Q: What surface of the target does this nanobody cover?

A: The target is a helix-turn-helix transcriptional regulator from Neisseriaceae. The binder covers a patch formed by its first helix and a later stretch of short helices and loops, with greasy side chains bordered by charged ones. All structures and outcomes here are model predictions, so experiments could show something different.

Q: Here is the target: MKINEKIKWIRERSGLSQEGMAEKLGLATSTYSKMEQGRINISLQRLEKIASILGMNTVDLLENGGHLVCLVSENNSSNYYGVSAELSAELERYKLMLQHKDELIEKQRELLEQQKRELAALNEIIALMKGRSS

And here is the starting binder: QVQLVESGGGSAQPGGSLRLSCAVSGSIFKIYILGWFRQAPGKQRELVARIGVANGETNYADSVKGRFTISRDNGWNTVYLQSNSLKPEDSAVYYCNVLARARGEPDFGEYWGQGTQVTVSS

Computed backbone of the complex, before any changes:
């Protein structure tokens, strides 16, 4: 899903009109509408504001089928729409690291649940032993 | 993979309160947005409230502003809707909704609960 399509999809489900988004961004509604249509580029600065309004991190919006697309425009009429192979490779490395950490967190959750059960069992035994010796 | 279970629905008198809960579980990589929608008979499903995980940004339907409050636990495993000053027009099936990325999925998806009935008698 392209970045402009993600923004539209999330906006619609957040109860926000294009007019409302444009107002929060300090843009004409037509300018914002063209951003959602993919007719004009969305600068990183505007993307950060959009993400904040939607309650998301900028990087969460930048994901597109395993690739991140970053568009930067400053004093230029256009920028490239793709991501360099080096930047794409680095971002894939980050995704793999996050996936690995997520797997570790899941294993830690399982271990914690096991330890909780063991502690509960031990506490029960201790309570029984204290009840026997008085 | 991602499971949503609502609870706390039921009947209330006008002016009463209900607290809806939604437990989010399953193989989840990241949760982005949590929300509540509702659907009355013969009407389209509508947003009631939502909260963004990144910054806590909330949005409410105009019809519930000042009466309903969305909140969540520290771990983002449970989202709540505190529904005060209930009116008969609030009667609907309330659905928990989550925008999340399940483990092993390349992109986020939208997940829905089965719904819980809220009925406010006249």
């Amino acid at each position: 899903m392209k970045i402009n399509e993600k923004i539209k999809w999330i906006r619609e489900r957040s109860g926000l009109s294009q007019e409302g988004m444009a107002e929060k961004l300090g843009l004409a509604t037509s300018t914002y509408s063209k951003m959602e249509q993919g007719r004009i580029n969305i600068s990183l600065q505007r993307l950060e504001k959009i993400a904040s309004i939607l309650g998301m991190n900028t990087v969460d919006l930048l994901e597109n089928g395993g690739h991140l697309v970053c568009l930067v425009s400053e004093n230029n009429s256009s920028n490239y729409y793709g991501v360099s192979a080096e930047l794409s490779a680095e971002l894939e490395r980050y995704k793999l690291m996050l996936q690995h950490k997520d797997e570790l967190i899941e294993k830690q959750r399982e271990l914690l649940e096991q330890q909780k059960r063991e502690l509960a069992a031990l506490n029960e035994i201790i309570a029984l032993m204290k009840g026997r010796s008085s | 993979q991602v499971q949503l279970v609502e609870s706390g629905g039921g009947s209330a008198q006008p002016g009463g309160s209900l607290r809806l809960s939604c437990a989010v579980s399953g193989s989840i990589f990241k949760i982005y947005i949590l929300g509540w929608f509702r659907q009355a008979p013969g009407k389209q499903r509508e947003l009631v409230a939502r909260i963004g995980v990144a910054n806590g940004e909330t949005n409410y339907a105009d019809s519930v502003k000042g009466r309903f409050t969305i909140s969540r636990d520290n771990g983002w495993n449970t989202v709540y809707l505190q529904s005060n000053s209930l009116k008969p027009e609030d009667s609907a099936v309330y659905y928990c909704n989550v925008l999340a990325r399940a483990r092993g999925e390349p992109d986020f998806g939208e997940y829905w609960g089965q719904g819980t009935q809220v009925t406010v008698s006249s």

Numbering runs sequentially along each chain, with no antibody scheme, and every swap is in the binder. In the first trial, how should F29I, A54G and R103N together rank against the start?

A: Level with it in predicted binding, so the start remains the running best. In CDR1, position 29 stops touching target L98 and D102, and in CDR3, position 103 loses its salt bridge to target D102. In CDR2, glycine gives up packing on target M56 and N57 but keeps the backbone hydrogen bond to target G55. The lost contacts seem dispensable.

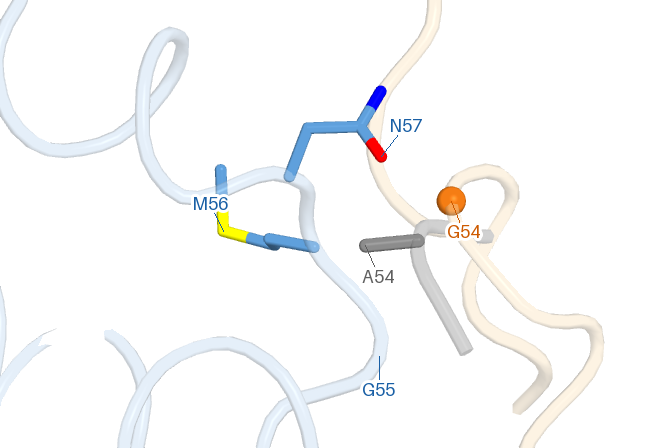
A54G beside target G55, M56 and N57, with the old side chain in gray, the new in orange and target residues in blue. Throughout, dashed lines are the polar contacts of just the one model drawn; some don't hold up in repeat predictions, and the text doesn't count them.

Q: Is the binder worse after G52S, R103P, D107Y and F108L?

A: Yes, it is predicted to bind far worse, with no reliable pose. Beforehand, G52 in CDR2 grazes target G55, while in CDR3, D107 pairs with target K6 and F108 rests on target K6, W9 and I10. Proline also constrains the loop, so no one swap can be blamed.

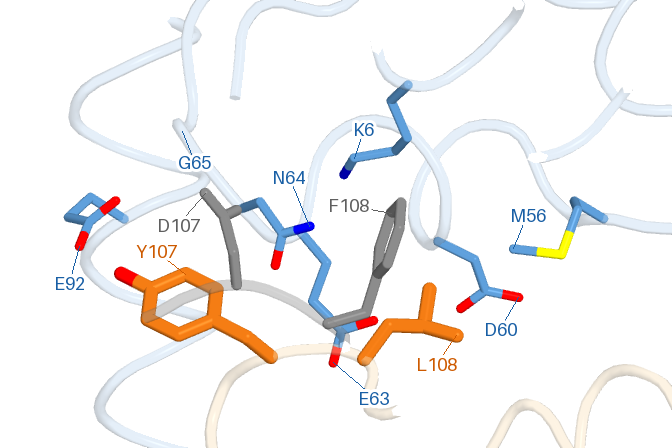
D107Y and F108L near target K6, M56, D60 and E63.

Q: Would you label R103Y alone a gain, a loss or neutral?

A: Neutral, as modelled, and it is set aside. Tyrosine leans on target Q99, whereas arginine lies against target D102 and E103. Again, the salt bridge to D102 looks optional.

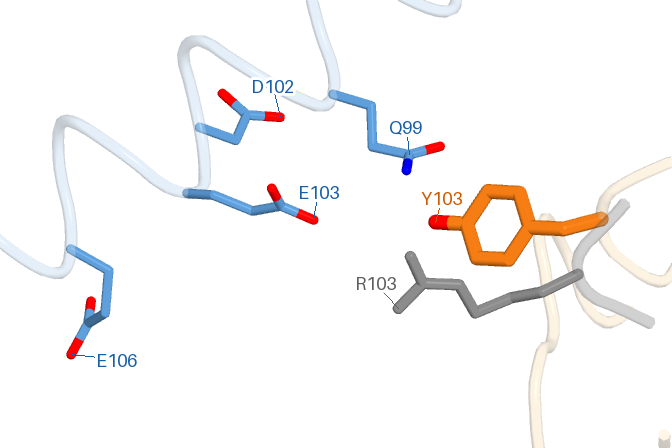
R103Y with target Q99, D102 and E103.

Q: Imagine the running best with R50T, A54G and F108R. How would its affinity compare?

A: Much lower, by prediction, and no convincing pose emerges. R50 in CDR2 normally hydrogen-bonds to target S14 and the backbone of target L54. Threonine may be too short for that, and arginine at 108 brings charge to a largely greasy site. Either could matter.

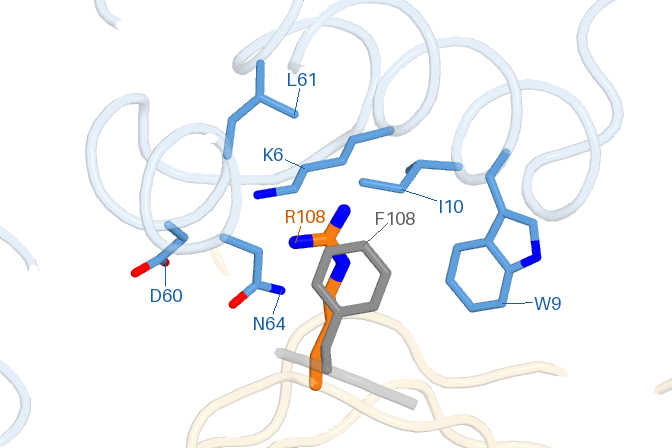
F108R with target K6, W9 and I10.

Q: What happens to binding with Y32F?

A: It likely stays put in the model, so the running best stands. Both rings sit against target M56 and D60, suggesting that this CDR1 position has little need for the hydroxyl.

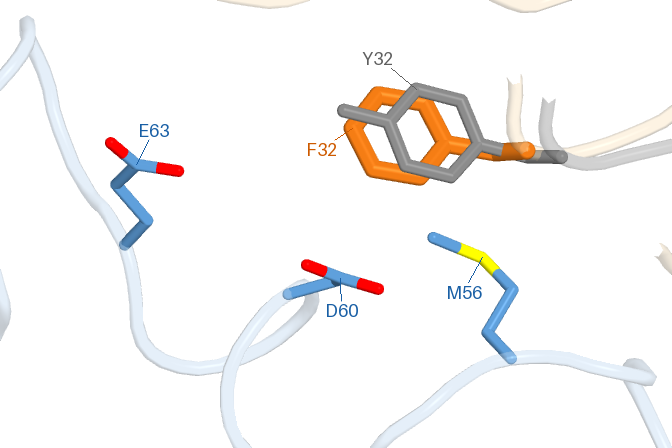
Y32F with target M56, D60 and E63.

Q: Tell me plainly whether F29S, Y32F, L99I and R103Y together help or harm.

A: They help predicted binding, and all four enter the running best. In CDR3, I99 touches target R13 as well as W9, where leucine reaches only W9. F32 keeps its contacts, S29 has no lasting partner and Y103 only brushes target D102. Binder F108 also gains target M56. Y32F and R103Y are each neutral alone, which points to the other swaps or the combination.

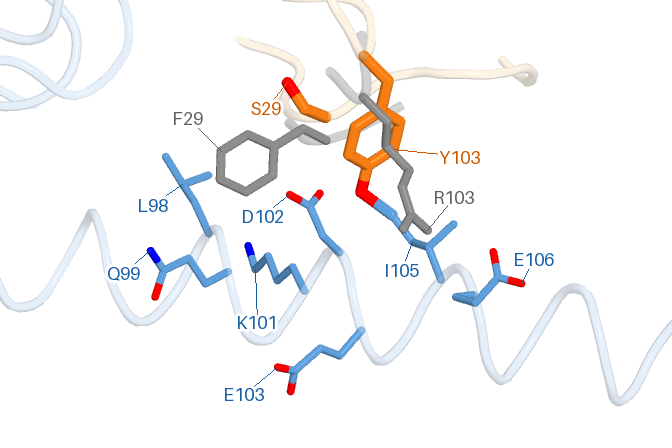
R103Y and F29S near target L98, Q99, D102 and E103.

Q: Where should V53I, D107N and G109L rank against the new running best?

A: Level in the predictions, and none is kept. N107 loses aspartate's salt bridge to target K6 and hydrogen bond to the backbone of target M1, apparently at little cost. Position 53 in CDR2 still only skims target G55, as does 109 in CDR3 with target W9.

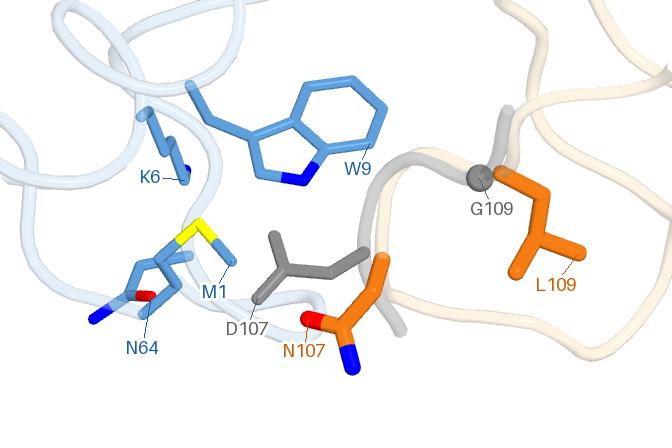
D107N and G109L with target M1, K6, W9 and N64.

Q: Is it a worse binder after K30Y, V53S and E110W?

A: Yes, far worse as computed, with no dependable pose. The swaps remove the charges that pair K30 in CDR1 with target D60, and E110 in CDR3 with target R13. Tryptophan might also crowd target W9, but these effects cannot be separated from each other or from V53S.

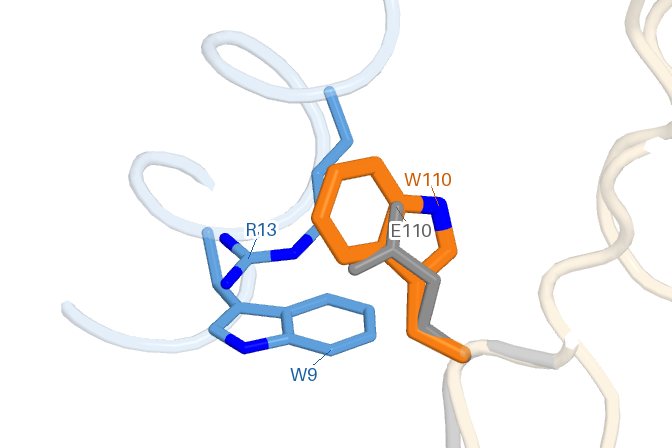
E110W, laid onto the earlier design's pose, with target W9 and R13.

Q: Is G109L by itself a gain, a loss or neutral?

A: Neutral by prediction, and it is not adopted. Like glycine, leucine hardly meets target W9, so the added bulk seems to find nothing to grip.

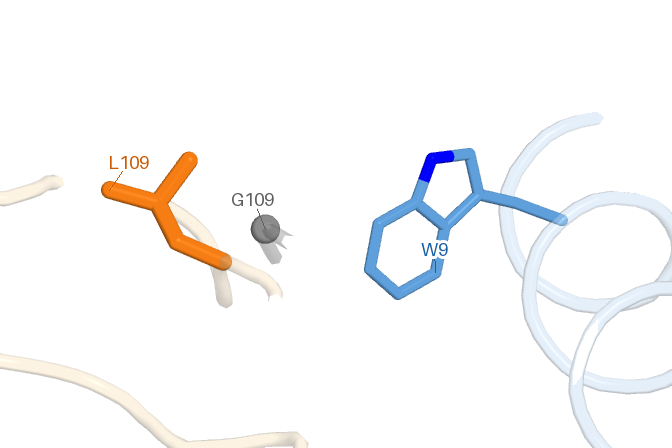
G109L beside target W9.

Q: Picture a version differing only by E57V, F108M and G109S. How would its affinity compare?

A: Higher, as modelled, and all three carry forward. M108 covers the same target residues as phenylalanine: K6, W9, I10 and M56. V57 in CDR2 and S109 remain marginal, and binder D107 loses its salt bridge to target K6. Flexible methionine may fit better, but the contacts don't explain the gain or assign it to one swap.

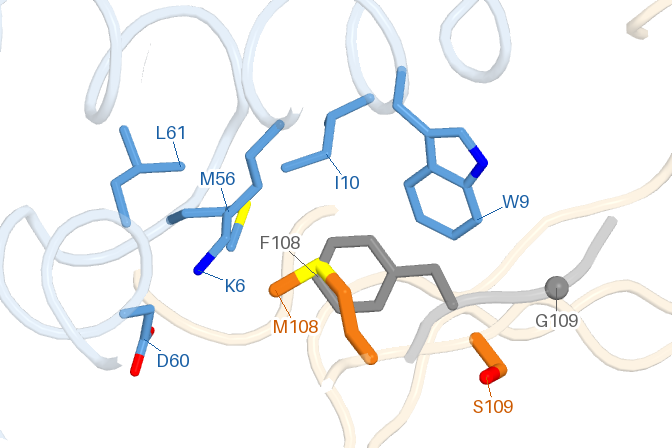
F108M and G109S with target K6, W9, I10 and M56.

Q: What does binding do with E110A?

A: It likely goes up, the model says, and the swap joins the running best. Alanine gives up the salt bridge to target R13 yet still packs against R13 and W9. Binder I33 gains target S14, and framework F37 gains target S14 and G15, though binder R50 loses its hydrogen bond to S14. A smaller side chain may let the binder settle closer to this helix.

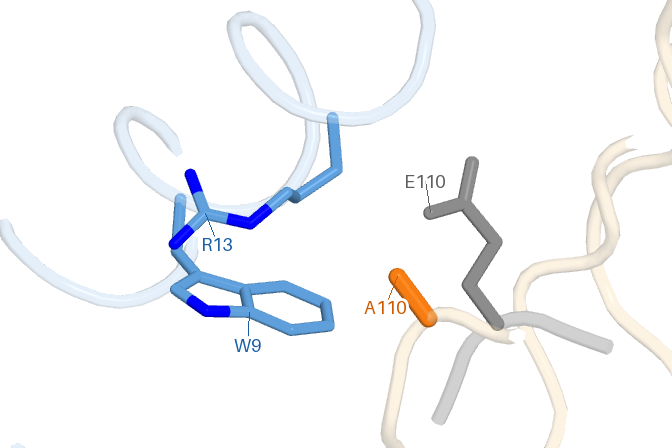
E110A with target W9 and R13.

Q: Plainly, do K30R, I33F and D107P help or harm?

A: They harm predicted binding greatly. R30 preserves the salt bridge to target D60. In CDR1, F33 keeps target M56 and trades S14 for I10, L54 and G55, while binder F37 loses its contacts. P107 touches target G65 but lacks aspartate's hydrogen bond to its backbone. The larger ring may shift the binder, although proline could also be responsible.

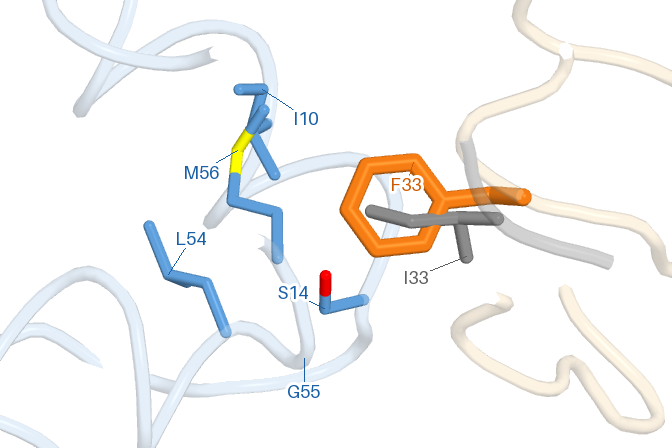
I33F with target I10, S14, L54, G55 and M56.

Q: How should S29W, I99M, R101V and Y103N rank?

A: Far below the running best in predicted binding. In CDR3, V101 loses arginine's salt bridge to target E63, and M99 exchanges target S14 for I10. Binder A110 also leaves target W9. W29 reaches target L98, and 103 stays free. Disturbed CDR3 contacts are a plausible cause, though no swap is isolated.

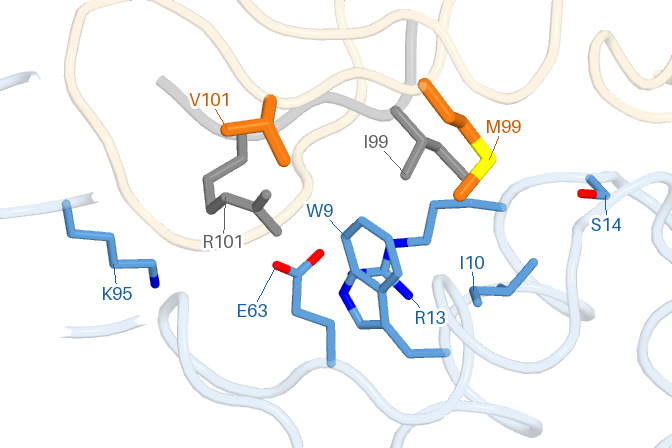
I99M and R101V with target W9, I10, R13, S14 and E63.

Q: Is the binder worse after R50L alone?

A: Yes, it is expected to bind far worse. Leucine still touches target S14 but loses target L16 and the hydrogen bond to the backbone of target L54. Binder I33 and I99 both leave S14. Arginine's reach and hydrogen-bonding tip appear to anchor this region, consistent with the earlier variant containing R50T.

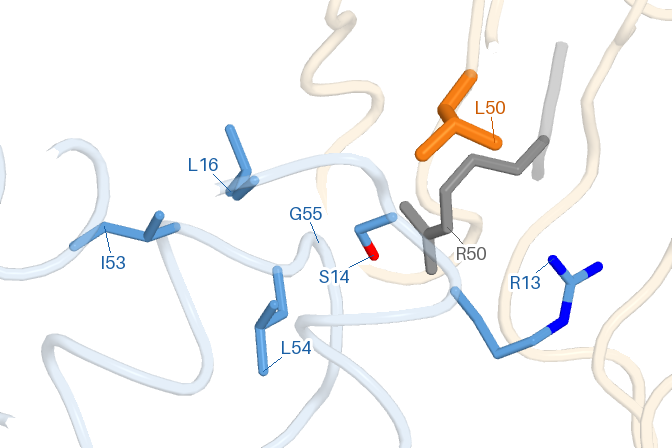
R50L with target S14, L16 and L54.

Q: Label F32L, I99R and S109V: gain, loss or neutral?

A: A large predicted loss, without a trustworthy pose. F32L removes the ring from target M56 and D60, and I99R puts a positive charge where isoleucine meets target W9, R13 and S14. Repulsion from R13 is one possibility. Position 109 is peripheral, but the swaps' shares are unknown.

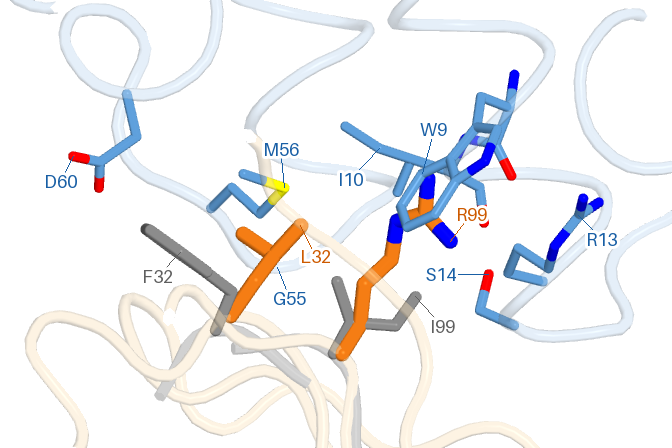
I99R and F32L, laid onto the earlier design's pose, with target W9, R13, M56 and D60.

Q: Suppose only E105D is changed. How would affinity compare?

A: Roughly unchanged in the model, so the running best stays. Neither acid makes lasting target contact from this CDR3 position.

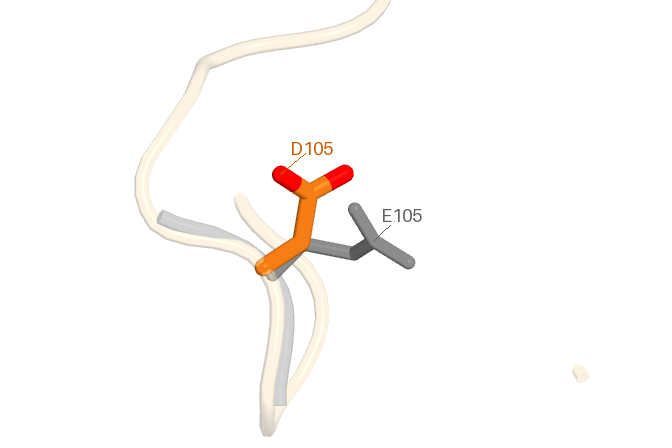
E105D, with the old binder laid onto the new pose and no target residue close enough to draw.

Q: What happens to binding with F32W, R50Y, M108F and S109M?

A: It likely falls steeply, and the model finds no firm pose. Tyrosine replaces the arginine that bonds to target L54, and tryptophan adds bulk beside target M56. Phenylalanine at 108 is tolerated in earlier designs, and 109 lies at the edge. Position 50 is therefore a suspect, without proof.

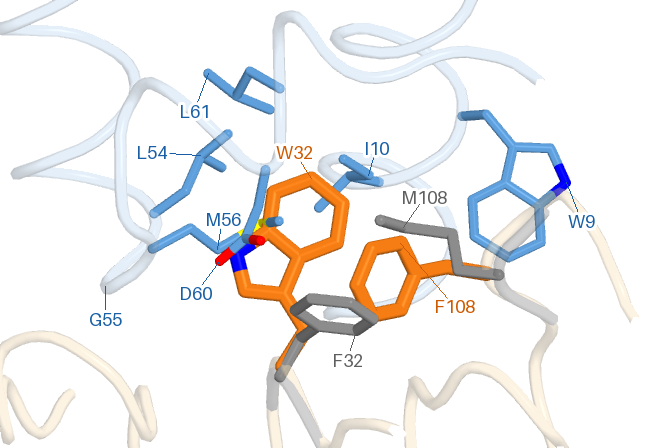
M108F and F32W, laid onto the earlier design's pose, with target W9, I10, M56 and D60.

Q: Which design is best overall?

A: The one carrying F29S, Y32F, E57V, L99I, R103Y, F108M, G109S and E110A. It is predicted to bind far better than the start, with moderate confidence in its interface.

Its sequence is: QVQLVESGGGSAQPGGSLRLSCAVSGSISKIFILGWFRQAPGKQRELVARIGVANGVTNYADSVKGRFTISRDNGWNTVYLQSNSLKPEDSAVYYCNVIARAYGEPDMSAYWGQGTQVTVSS

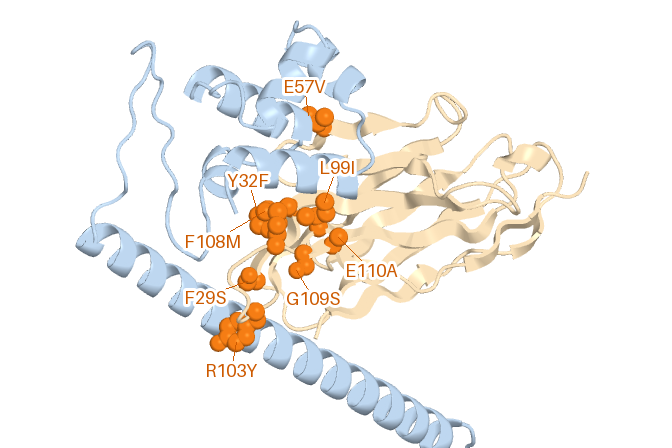
The final complex, with the target in pale blue, the binder in pale orange and side chains differing from the start as orange spheres.

Q: So what does this target want from a binder?

A: The predictions favor nonpolar packing over target W9, I10 and M56, supplied by binder F32, I33, I99 and M108, with a small alanine at 110 beside target W9 and R13. They favor arginine at 50, bonding to the backbone of target L54, next to CDR2 backbone bonds with target G55. Binder K30 and R101 pair with target D60 and E63, though neither is tested alone. Salt bridges from 103 and 107 look expendable, and 105 and 109 tolerate some change.

The clearest thing to avoid is replacing R50. Arginine at 99 or 108, larger rings at 32, 33 or 110, and new prolines in CDR3 also warrant caution, though that evidence comes only from combined swaps.